# Exploring an antibody interface with a DUF7848 domain-containing protein

Our target is a DUF7848 domain-containing protein: MSPRAVVRYVAHTVRHAPEGGITYEVFCSAYRCGAESGPQDAQEAAQDWALRHTGRTGHDLFRRVFTDHARVTRTDGPSHDPGRVGPGGGGRP

Our starting antibody Fv, numbered sequentially along each chain, is: VH: EVQLVESGGGLVQPGGSLRLSCAASGFTIDDAVIHWVRQAPGKGLEWVARIQPDNGYTRYADSVKGRFTISADTSKNTAYLQMNSLRAEDTAVYYCARQPFGSIYSSDNREYWGQGTLVTVSS VL: DIQMTQSPSSLSASVGDRVTITCRASQDLSLIINANLAWYQQKPGKAPKLLIYWTSILESGVPSRFSGSGSGTDFTLTISSLQPEDFATYYCQQRHPRLSTFGQGTKVEIK

A model of the two together, with the target as the first chain:
């Protein structure tokens, strides 16, 4: 009798890691312009730079970049439950 | 007429310092990116640094990072390159150049370069 | 870091010749937001002069015999009919807000 292979998925969560903060940047998309806000800790600062840039240049299209960090946490079974009794989870497929 | 004039070049010993100036006329440096580009004798062009005087934001080539500082004084319409810990490989003609924002309100959106100023780093 | 490699290093040509200079980027420029390709002319003892930006757009005042083309990693400057004032060194440049790099140059000499 041939055994069957079993495939299991390990549940995880992906959440924003607030200790990394968020960096906000804008870049003018006009061909030769090359102007940027530089990295900002507040969205309003990057946005205010873009508004001033539009007022001075007439350029109205910007690329926005938001950078943060994420944390992945394993949430299922034996790796999270030290009291669990039974066959080890690592033998699954 | 748009014009850029570099000054402050000269002979300096290794480990020394020099400050270059880029005096601009015919436009306000707040409406452009100002670059420094250098050229060693008989060699090609090397980008060094840029500044946006409107917000003070700067970028540097890896070869000069930590040793050179680009700055601007908008009240004098002038950009600067402070060069510290100079090495023989820093010997070059240093150009400043205007990369205009390309404002729809501007009548002259051409790129202009200065005449260059020679920096010689030698014992 | 994006390296720019030009070829040839030098060439000899006559007035009226069609001249082609190539530039290769070490990375595909179309994959880098706001990266663009420019061409410069430099005569001895003078500052460089911008000819072309964004691969193919002529700077104001540049004669129409100059043209640029290419994409990705491979770019070309063409002079359709070489004039006496075109004997100079030509540089390509990758332009990006974070870092800019030039090719090593191509010297165009009179034959």
């Amino acid at each position: 009798m041939s055994p069957r292979a079993v495939v299991r998925y390990v549940a995880h969560t992906v959440r924003h890691a607030p200790e990394g903060g968020i960096t906000y940047e804008v870049f003018c998309s006009a061909y030769r312009c090359g102007a940027e806000s530089g990295p900002q800790d507040a969205q309003e600062a990057a946005q205010d730079w873009a508004l001033r840039h539009t007022g001075r240049t007439g350029h109205d299209l910007f690329r926005r970049v938001f950078t943060d960090h994420a944390r992945v946490t394993r949430t299922d079974g034996p790796s999270h439950d030290p009291g669990r009794v039974g066959p080890g989870g690592g033998g699954r497929p | 007429e748009v014009q850029l004039v570099e000054s402050g070049g000269g002979l300096v010993q290794p480990g020394g310092s020099l400050r270059l100036s880029c005096a601009a006329s015919g436009f306000t440096i707040d409406d452009a990116v100002i670059h420094w580009v250098r050229q060693a004798p008989g060699k090609g062009l090397e980008w060094v640094a840029r500044i946006q005087p409107d917000n003070g934001y700067t970028r540097y080539a890896d070869s000069v990072k930590g040793r050179f500082t680009i700055s601007a004084d908008t009240s004098k319409n002038t950009a600067y390159l402070q060069m510290n810990s100079l090495r023989a490989e820093d010997t070059a003609v240093y150009y400043c150049a205007r990369q205009p924002f390309g404002s729809i309100y501007s009548s002259d959106n051409r790129e202009y370069w200065g005449q260059g100023t020679l920096v010689t780093v030698s014992s | 870091d994006i390296q720019m490699t030009q070829s040839p290093s030098s060439l000899s040509a006559s007035v009226g010749d069609r001249v082609t200079i190539t530039c290769r980027a070490s990375q595909d420029l179309s994959l880098i937001i706001n990266a663009n390709l420019a061409w410069y002319q430099q005569k001895p003892g003078k500052a460089p002069k911008l000819l072309i930006y964004w691969t193919s757009i002529l700077e104001s005042g540049v004669p129409s015999r100059f043209s640029g083309s290419g994409s990705g990693t491979d770019f070309t400057l063409t002079i359709s009919s070489l004039q006496p004032e075109d004997f100079a060194t030509y540089y390509c440049q990758q332009r990006h807000p974070r870092l800019s790099t030039f090719g090593q140059g191509t010297k165009v000499e009179i034959k």

Every structure and outcome here comes from prediction, and none from measurement.

## 1. VH Asp54 to Trp

Modeling suggests that, on changing VH Asp54 to Trp, the binder loses much of its affinity. In the parent, our best design so far, this CDR-H2 aspartate hydrogen bonds to Trp49 on a target helix. The candidate cannot be placed reliably on the target, so we can only infer the cause: a bulky indole cannot accept that bond and may not fit.

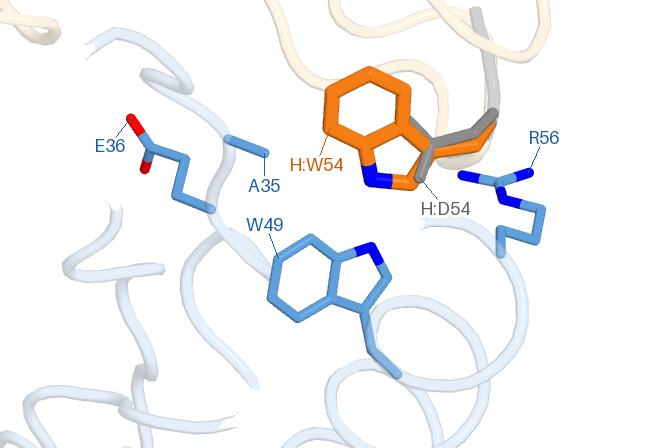
VH Asp54 to Trp is overlaid on the parent's pose near target Ala35, Glu36, Trp49 and Arg56, with the old side chain gray, the new one orange and the target residues blue. Dashes in these pictures mark polar contacts in a single prediction; the description keeps to bonds found in a majority of the models.

## 2. VH Gly102 to Arg

In our computational screen, VH Gly102 to Arg is predicted to weaken binding. The glycine, in CDR-H3, hydrogen bonds through its backbone to target His59. With arginine, no dependable complex emerges. Perhaps this parent has trouble accommodating a long, positive side chain here.

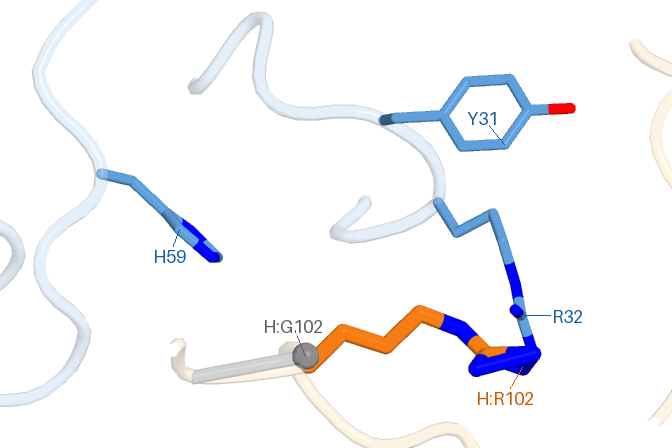
VH Gly102 to Arg is shown with target Tyr31, Arg32 and His59.

## 3. VH Val33 to Pro and VL Glu59 to Ile

Judged against the parent, VH Val33 to Pro with VL Glu59 to Ile confers greatly diminished predicted binding. The CDR-H1 valine only grazes target Cys33 and Gly34, while the CDR-L2 glutamate forms a salt bridge with target Arg32. The new binding geometry is uncertain. Isoleucine gives up the charge and proline may distort its loop, but we cannot separate their effects.

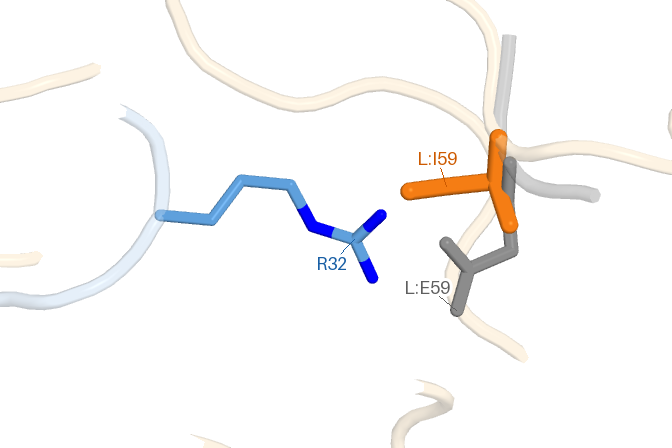
VL Glu59 to Ile is shown with target Arg32.

## 4. VH Val33 to Gln and VH Phe101 to Gly

For VH Val33 to Gln with VH Phe101 to Gly, the prediction is much weaker binding than the parent's. The valine makes only light contact, but the CDR-H3 phenylalanine rests against both a target loop, at Cys33 and Ala35, and the helix, at His53 and Thr57. The candidate finds no convincing position. Removing that ring probably leaves a gap, although the glutamine may also contribute.

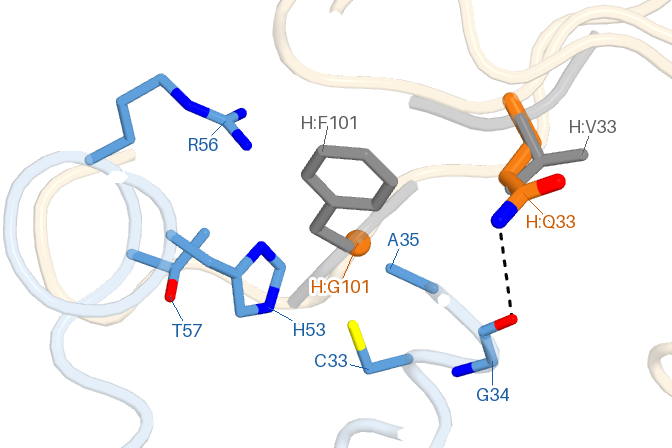
VH Phe101 to Gly and VH Val33 to Gln are shown with target Cys33, Gly34, Ala35, His53, Arg56 and Thr57.

## 5. VH Phe101 to Val and VH Ile104 to Asp

Consider VH Phe101 to Val with VH Ile104 to Asp. Relative to the parent, predicted affinity is sharply lowered. The isoleucine, also in CDR-H3, lies against target Gly58 and shares a backbone hydrogen bond with target Thr57. We have no trustworthy structure of the candidate. Valine may be too short to replace the ring, aspartate may be costly to shield from water, or both.

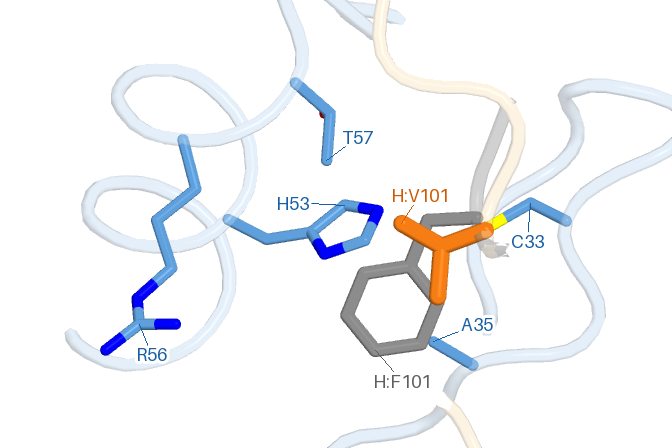
VH Phe101 to Val is shown with target Cys33, Ala35, His53, Arg56 and Thr57.

## 6. VH Gln52 to Asn

Modeling suggests that VH Gln52 to Asn costs the binder a great deal of affinity. This CDR-H2 glutamine nestles against target Ala35 and Glu36 and hydrogen bonds to the latter's backbone. Asparagine keeps the amide but is one methylene shorter, and the complex becomes uncertain. Reach, it seems, matters here.

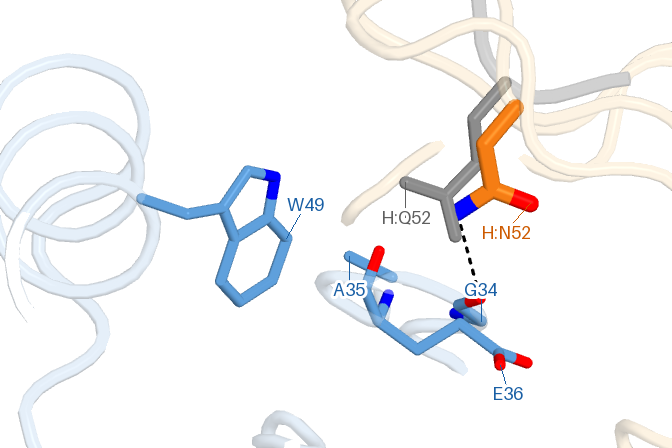
VH Gln52 to Asn is shown with target Gly34, Ala35, Glu36 and Trp49.

## 7. VL Asn36 to Asp

In our screen, VL Asn36 to Asp is predicted to strengthen binding. The CDR-L1 asparagine has no lasting contact with the target, whereas aspartate just reaches target Arg32. A negative charge near that arginine plausibly helps, even though the backbone of VH Asp30 loses its hydrogen bond to target Arg56. This candidate replaces the starting design as our parent.

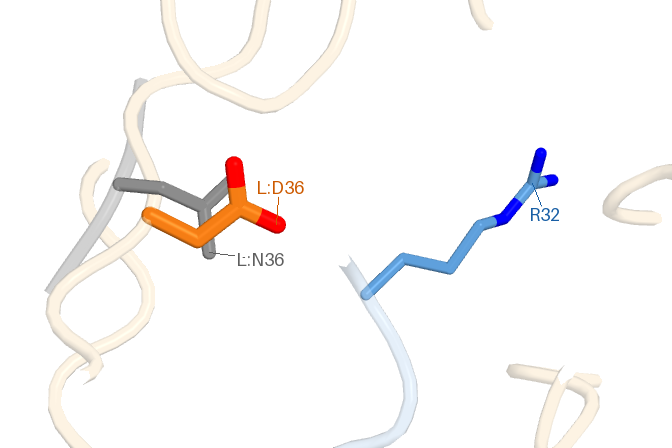
VL Asn36 to Asp is shown with target Arg32.

## 8. VH Arg50 to Ile

Against this new parent, VH Arg50 to Ile confers diminished binding in the model. The CDR-H2 arginine hydrogen bonds to the backbone of target Gly34 and forms a salt bridge with target Glu36. Isoleucine, shorter and nonpolar, does neither, which likely explains the loss.

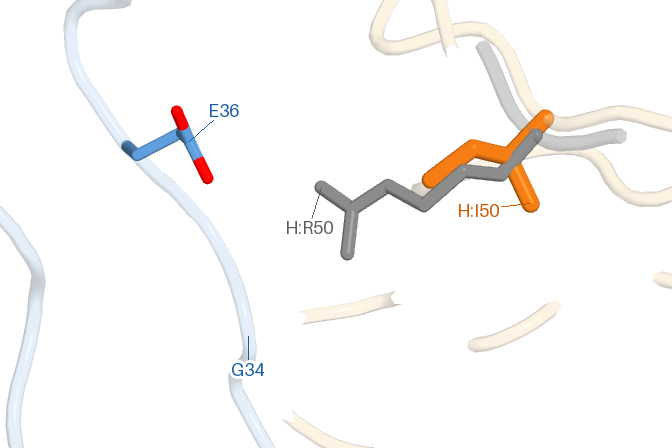
VH Arg50 to Ile is shown with target Gly34 and Glu36.

## 9. VH Ile104 to Leu

For VH Ile104 to Leu, the call is essentially unchanged predicted binding. Leucine preserves both the backbone hydrogen bond with target Thr57 and the contact with target Gly58. The exact branching of this side chain appears to matter little, and we keep the parent.

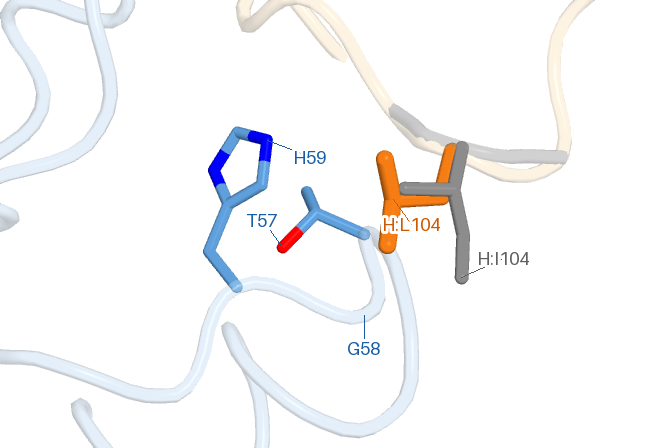
VH Ile104 to Leu is shown with target Thr57, Gly58 and His59.

## 10. VL Arg98 to Leu

Now consider VL Arg98 to Leu. Computed affinity is neither appreciably raised nor lowered. In this parent, the CDR-L3 arginine merely brushes Glu25 and Phe27 on a target strand, and leucine makes no persistent contact. There is apparently little to lose, and the parent stays.

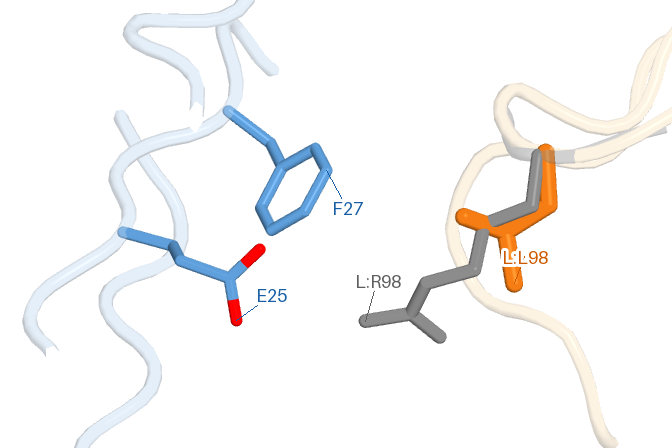
VL Arg98 to Leu is shown with target Glu25 and Phe27.

## 11. VH Gln52 to Asp

Modeling suggests that, with VH Gln52 to Asp, affinity falls steeply. Where glutamine fits against target Ala35 and bonds to the backbone of target Glu36, aspartate leaves us without a reliable arrangement. Repulsion from that glutamate could contribute, but remember that neutral asparagine also fares badly. Their shared shortness is the simpler explanation.

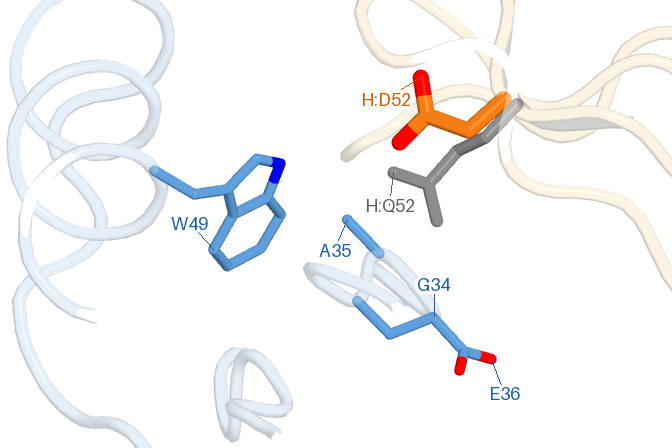
VH Gln52 to Asp is shown with target Gly34, Ala35, Glu36 and Trp49.

## 12. VL Arg95 to Asn

Our screen predicts that VL Arg95 to Asn strengthens binding. This CDR-L3 arginine has no stable target contact, and asparagine only skims target Arg32. But notice what happens around that target residue: it trades a salt bridge with VL Glu59 for one with VH Glu111, gains packing from VH Gln99, and loses its bond to the VH Asn109 backbone. VL Ile33 also settles against target Phe27.

Removing a nearby positive charge may let target Arg32 sit more comfortably between the chains. We carry this substitution forward.

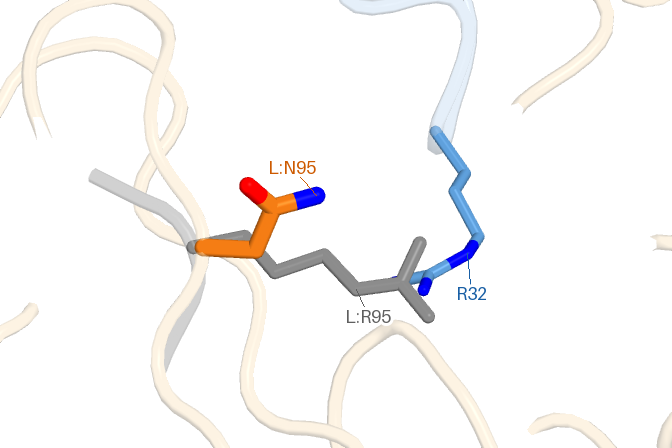
VL Arg95 to Asn is shown with target Arg32.

## 13. VH Gly102 to Arg

Judged against the updated parent, VH Gly102 to Arg confers no real change in predicted binding. The backbone bond to target His59 survives, and the new side chain leans on target Arg32, bringing like charges together. Elsewhere, VH Asp30 and VH Asp54 gain polar contacts with target Arg56, and VH Ser103 bonds to the backbone of target Thr57, while VH Asn55 loses its packing against target Trp49.

These effects may cancel, and we keep glycine. Since the same substitution is unfavorable in candidate 2, its cost seems to depend on its surroundings.

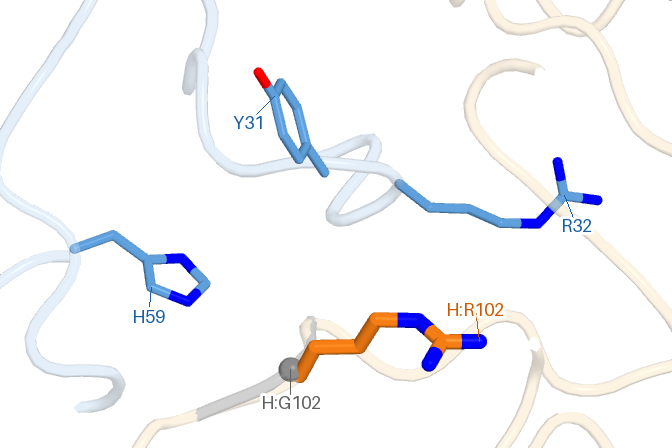
VH Gly102 to Arg is shown with target Tyr31, Arg32 and His59.

## 14. VH Gly102 to Arg and VL Ala35 to Gly

Pair VH Gly102 to Arg with VL Ala35 to Gly, and the computed verdict is binding about equal to the parent's. We see the same contacts gained and lost as with arginine alone. Neither alanine nor glycine at this CDR-L1 position holds on to the target, so the extra substitution appears to add little. We adopt neither.

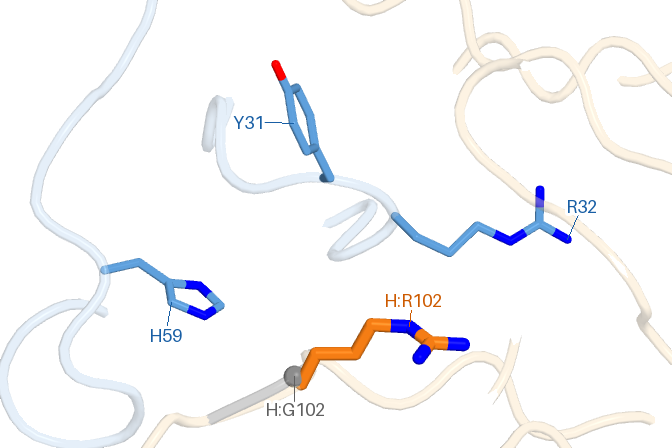
VH Gly102 to Arg is shown in this candidate with target Tyr31, Arg32 and His59.

## 15. VH Tyr57 to Val and VL His96 to Ser

Modeling suggests that, upon changing VH Tyr57 to Val and VL His96 to Ser, the binder gains affinity. The CDR-H2 tyrosine covers target Glu36, Gly38 and Pro39, and valine retains all but the proline contact. In CDR-L3, neither histidine nor serine engages the target consistently. The contacts do not explain the gain, and we cannot credit either substitution alone. Both enter the parent.

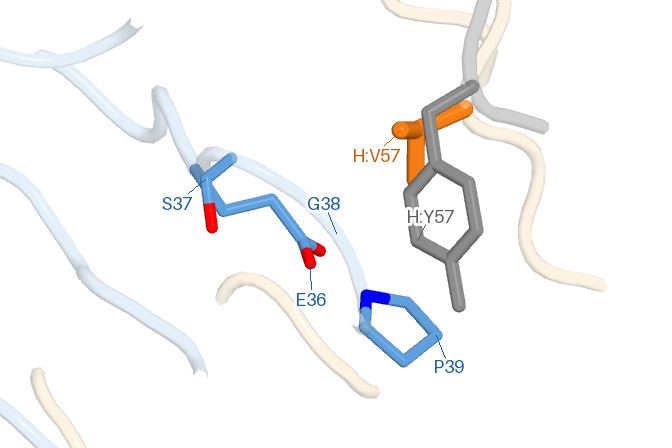
VH Tyr57 to Val is shown with target Glu36, Ser37, Gly38 and Pro39.

## 16. VH Ile104 to Thr

In our screen, VH Ile104 to Thr is predicted to leave binding about the same. Threonine keeps the main-chain bond with target Thr57 and adds a side-chain hydrogen bond to that residue's backbone, but gives up packing against target Gly58. VH Arg50 also gains a salt bridge with target Glu36. This looks like an even trade, and isoleucine stays.

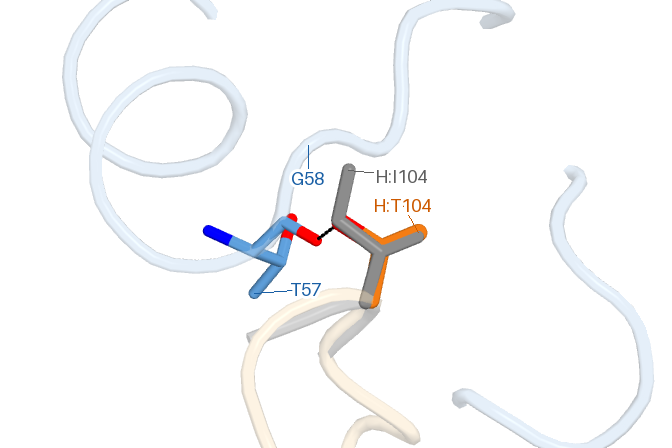
VH Ile104 to Thr is shown with target Thr57 and Gly58.

## 17. VH Asp31 to Ser

Compared with the parent, VH Asp31 to Ser makes little difference to modeled binding. The CDR-H1 aspartate forms a salt bridge with target Arg56, and serine offers no regular contact in its place. Perhaps that ion pair barely repays the cost of displacing water. The parent stands.

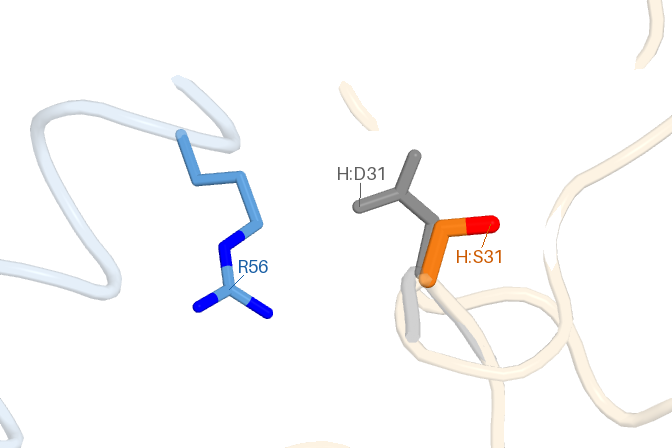
VH Asp31 to Ser is shown with target Arg56.

## 18. VH Thr28 to Ser and VH Phe101 to Pro

For VH Thr28 to Ser with VH Phe101 to Pro, the prediction is weakened binding. Serine loses the CDR-H1 threonine's glancing contact with target Arg56. Proline only grazes target Cys33 and His59, where phenylalanine spans loop and helix. VH Asn55 also loses its packing against target Trp49.

New salt bridges, from VH Arg50 to target Glu36 and from VH Asp54 to target Arg56, do not make up the difference, nor does VH Pro100 meeting target Arg32. The missing ring is the likelier cause, though this pair does not isolate it.

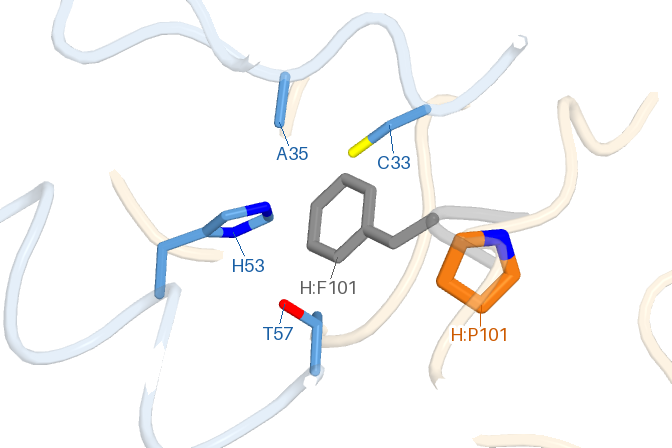
VH Phe101 to Pro is shown with target Cys33, Ala35, His53 and Thr57.

## What this target wants from a binder

Our best design is candidate 15, which carries VL Asn36 to Asp, VL Arg95 to Asn, VL His96 to Ser and VH Tyr57 to Val. It is predicted to bind far better than the start, with a confidently modeled interface.

Here is its sequence: VH: EVQLVESGGGLVQPGGSLRLSCAASGFTIDDAVIHWVRQAPGKGLEWVARIQPDNGVTRYADSVKGRFTISADTSKNTAYLQMNSLRAEDTAVYYCARQPFGSIYSSDNREYWGQGTLVTVSS VL: DIQMTQSPSSLSASVGDRVTITCRASQDLSLIINADLAWYQQKPGKAPKLLIYWTSILESGVPSRFSGSGSGTDFTLTISSLQPEDFATYYCQQNSPRLSTFGQGTKVEIK

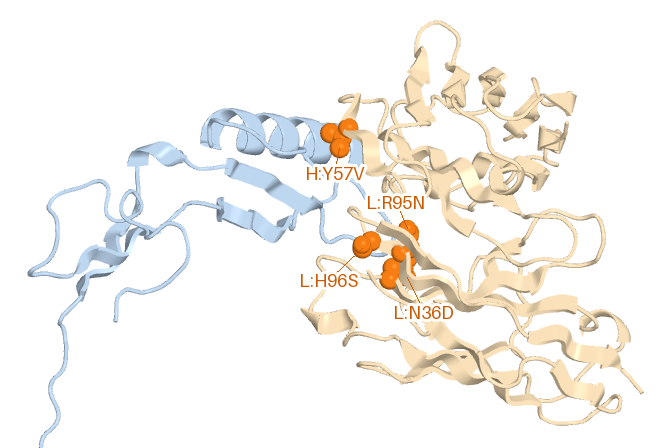
The final complex shows the target in pale blue, the binder in pale orange and the side chains that differ from the start as orange spheres.

The predictions favor an acidic, polar pocket for target Arg32. In the final model, that arginine forms salt bridges with VL Asp36 and VH Glu111, hydrogen bonds with VL Tyr40 and VL Gln93, and lies against VL Leu50, VL Tyr53 and VH Gln99. Both single substitutions that improve predicted binding make this neighborhood less positive, and both arise at positions that previously had no firm target contact.

Along the target loop from Gly34 to Glu36, the predictions favor long polar side chains that reach the backbone, namely VH Arg50 and VH Gln52. Beside them, they favor a small hydrogen bond acceptor, VH Asp54, facing target Trp49. They also support keeping the aromatic VH Phe101 between loop and helix, although every replacement there comes with a second substitution.

There is more freedom at VH position 104, where leucine and threonine both preserve the backbone bond, and the charges of VH Asp31 and VL Arg98 look dispensable in the parents tested. What the predictions advise against is shortening VH Gln52, making VH Arg50 nonpolar, putting a bulky ring in place of VH Asp54, or giving up the ring of VH Phe101.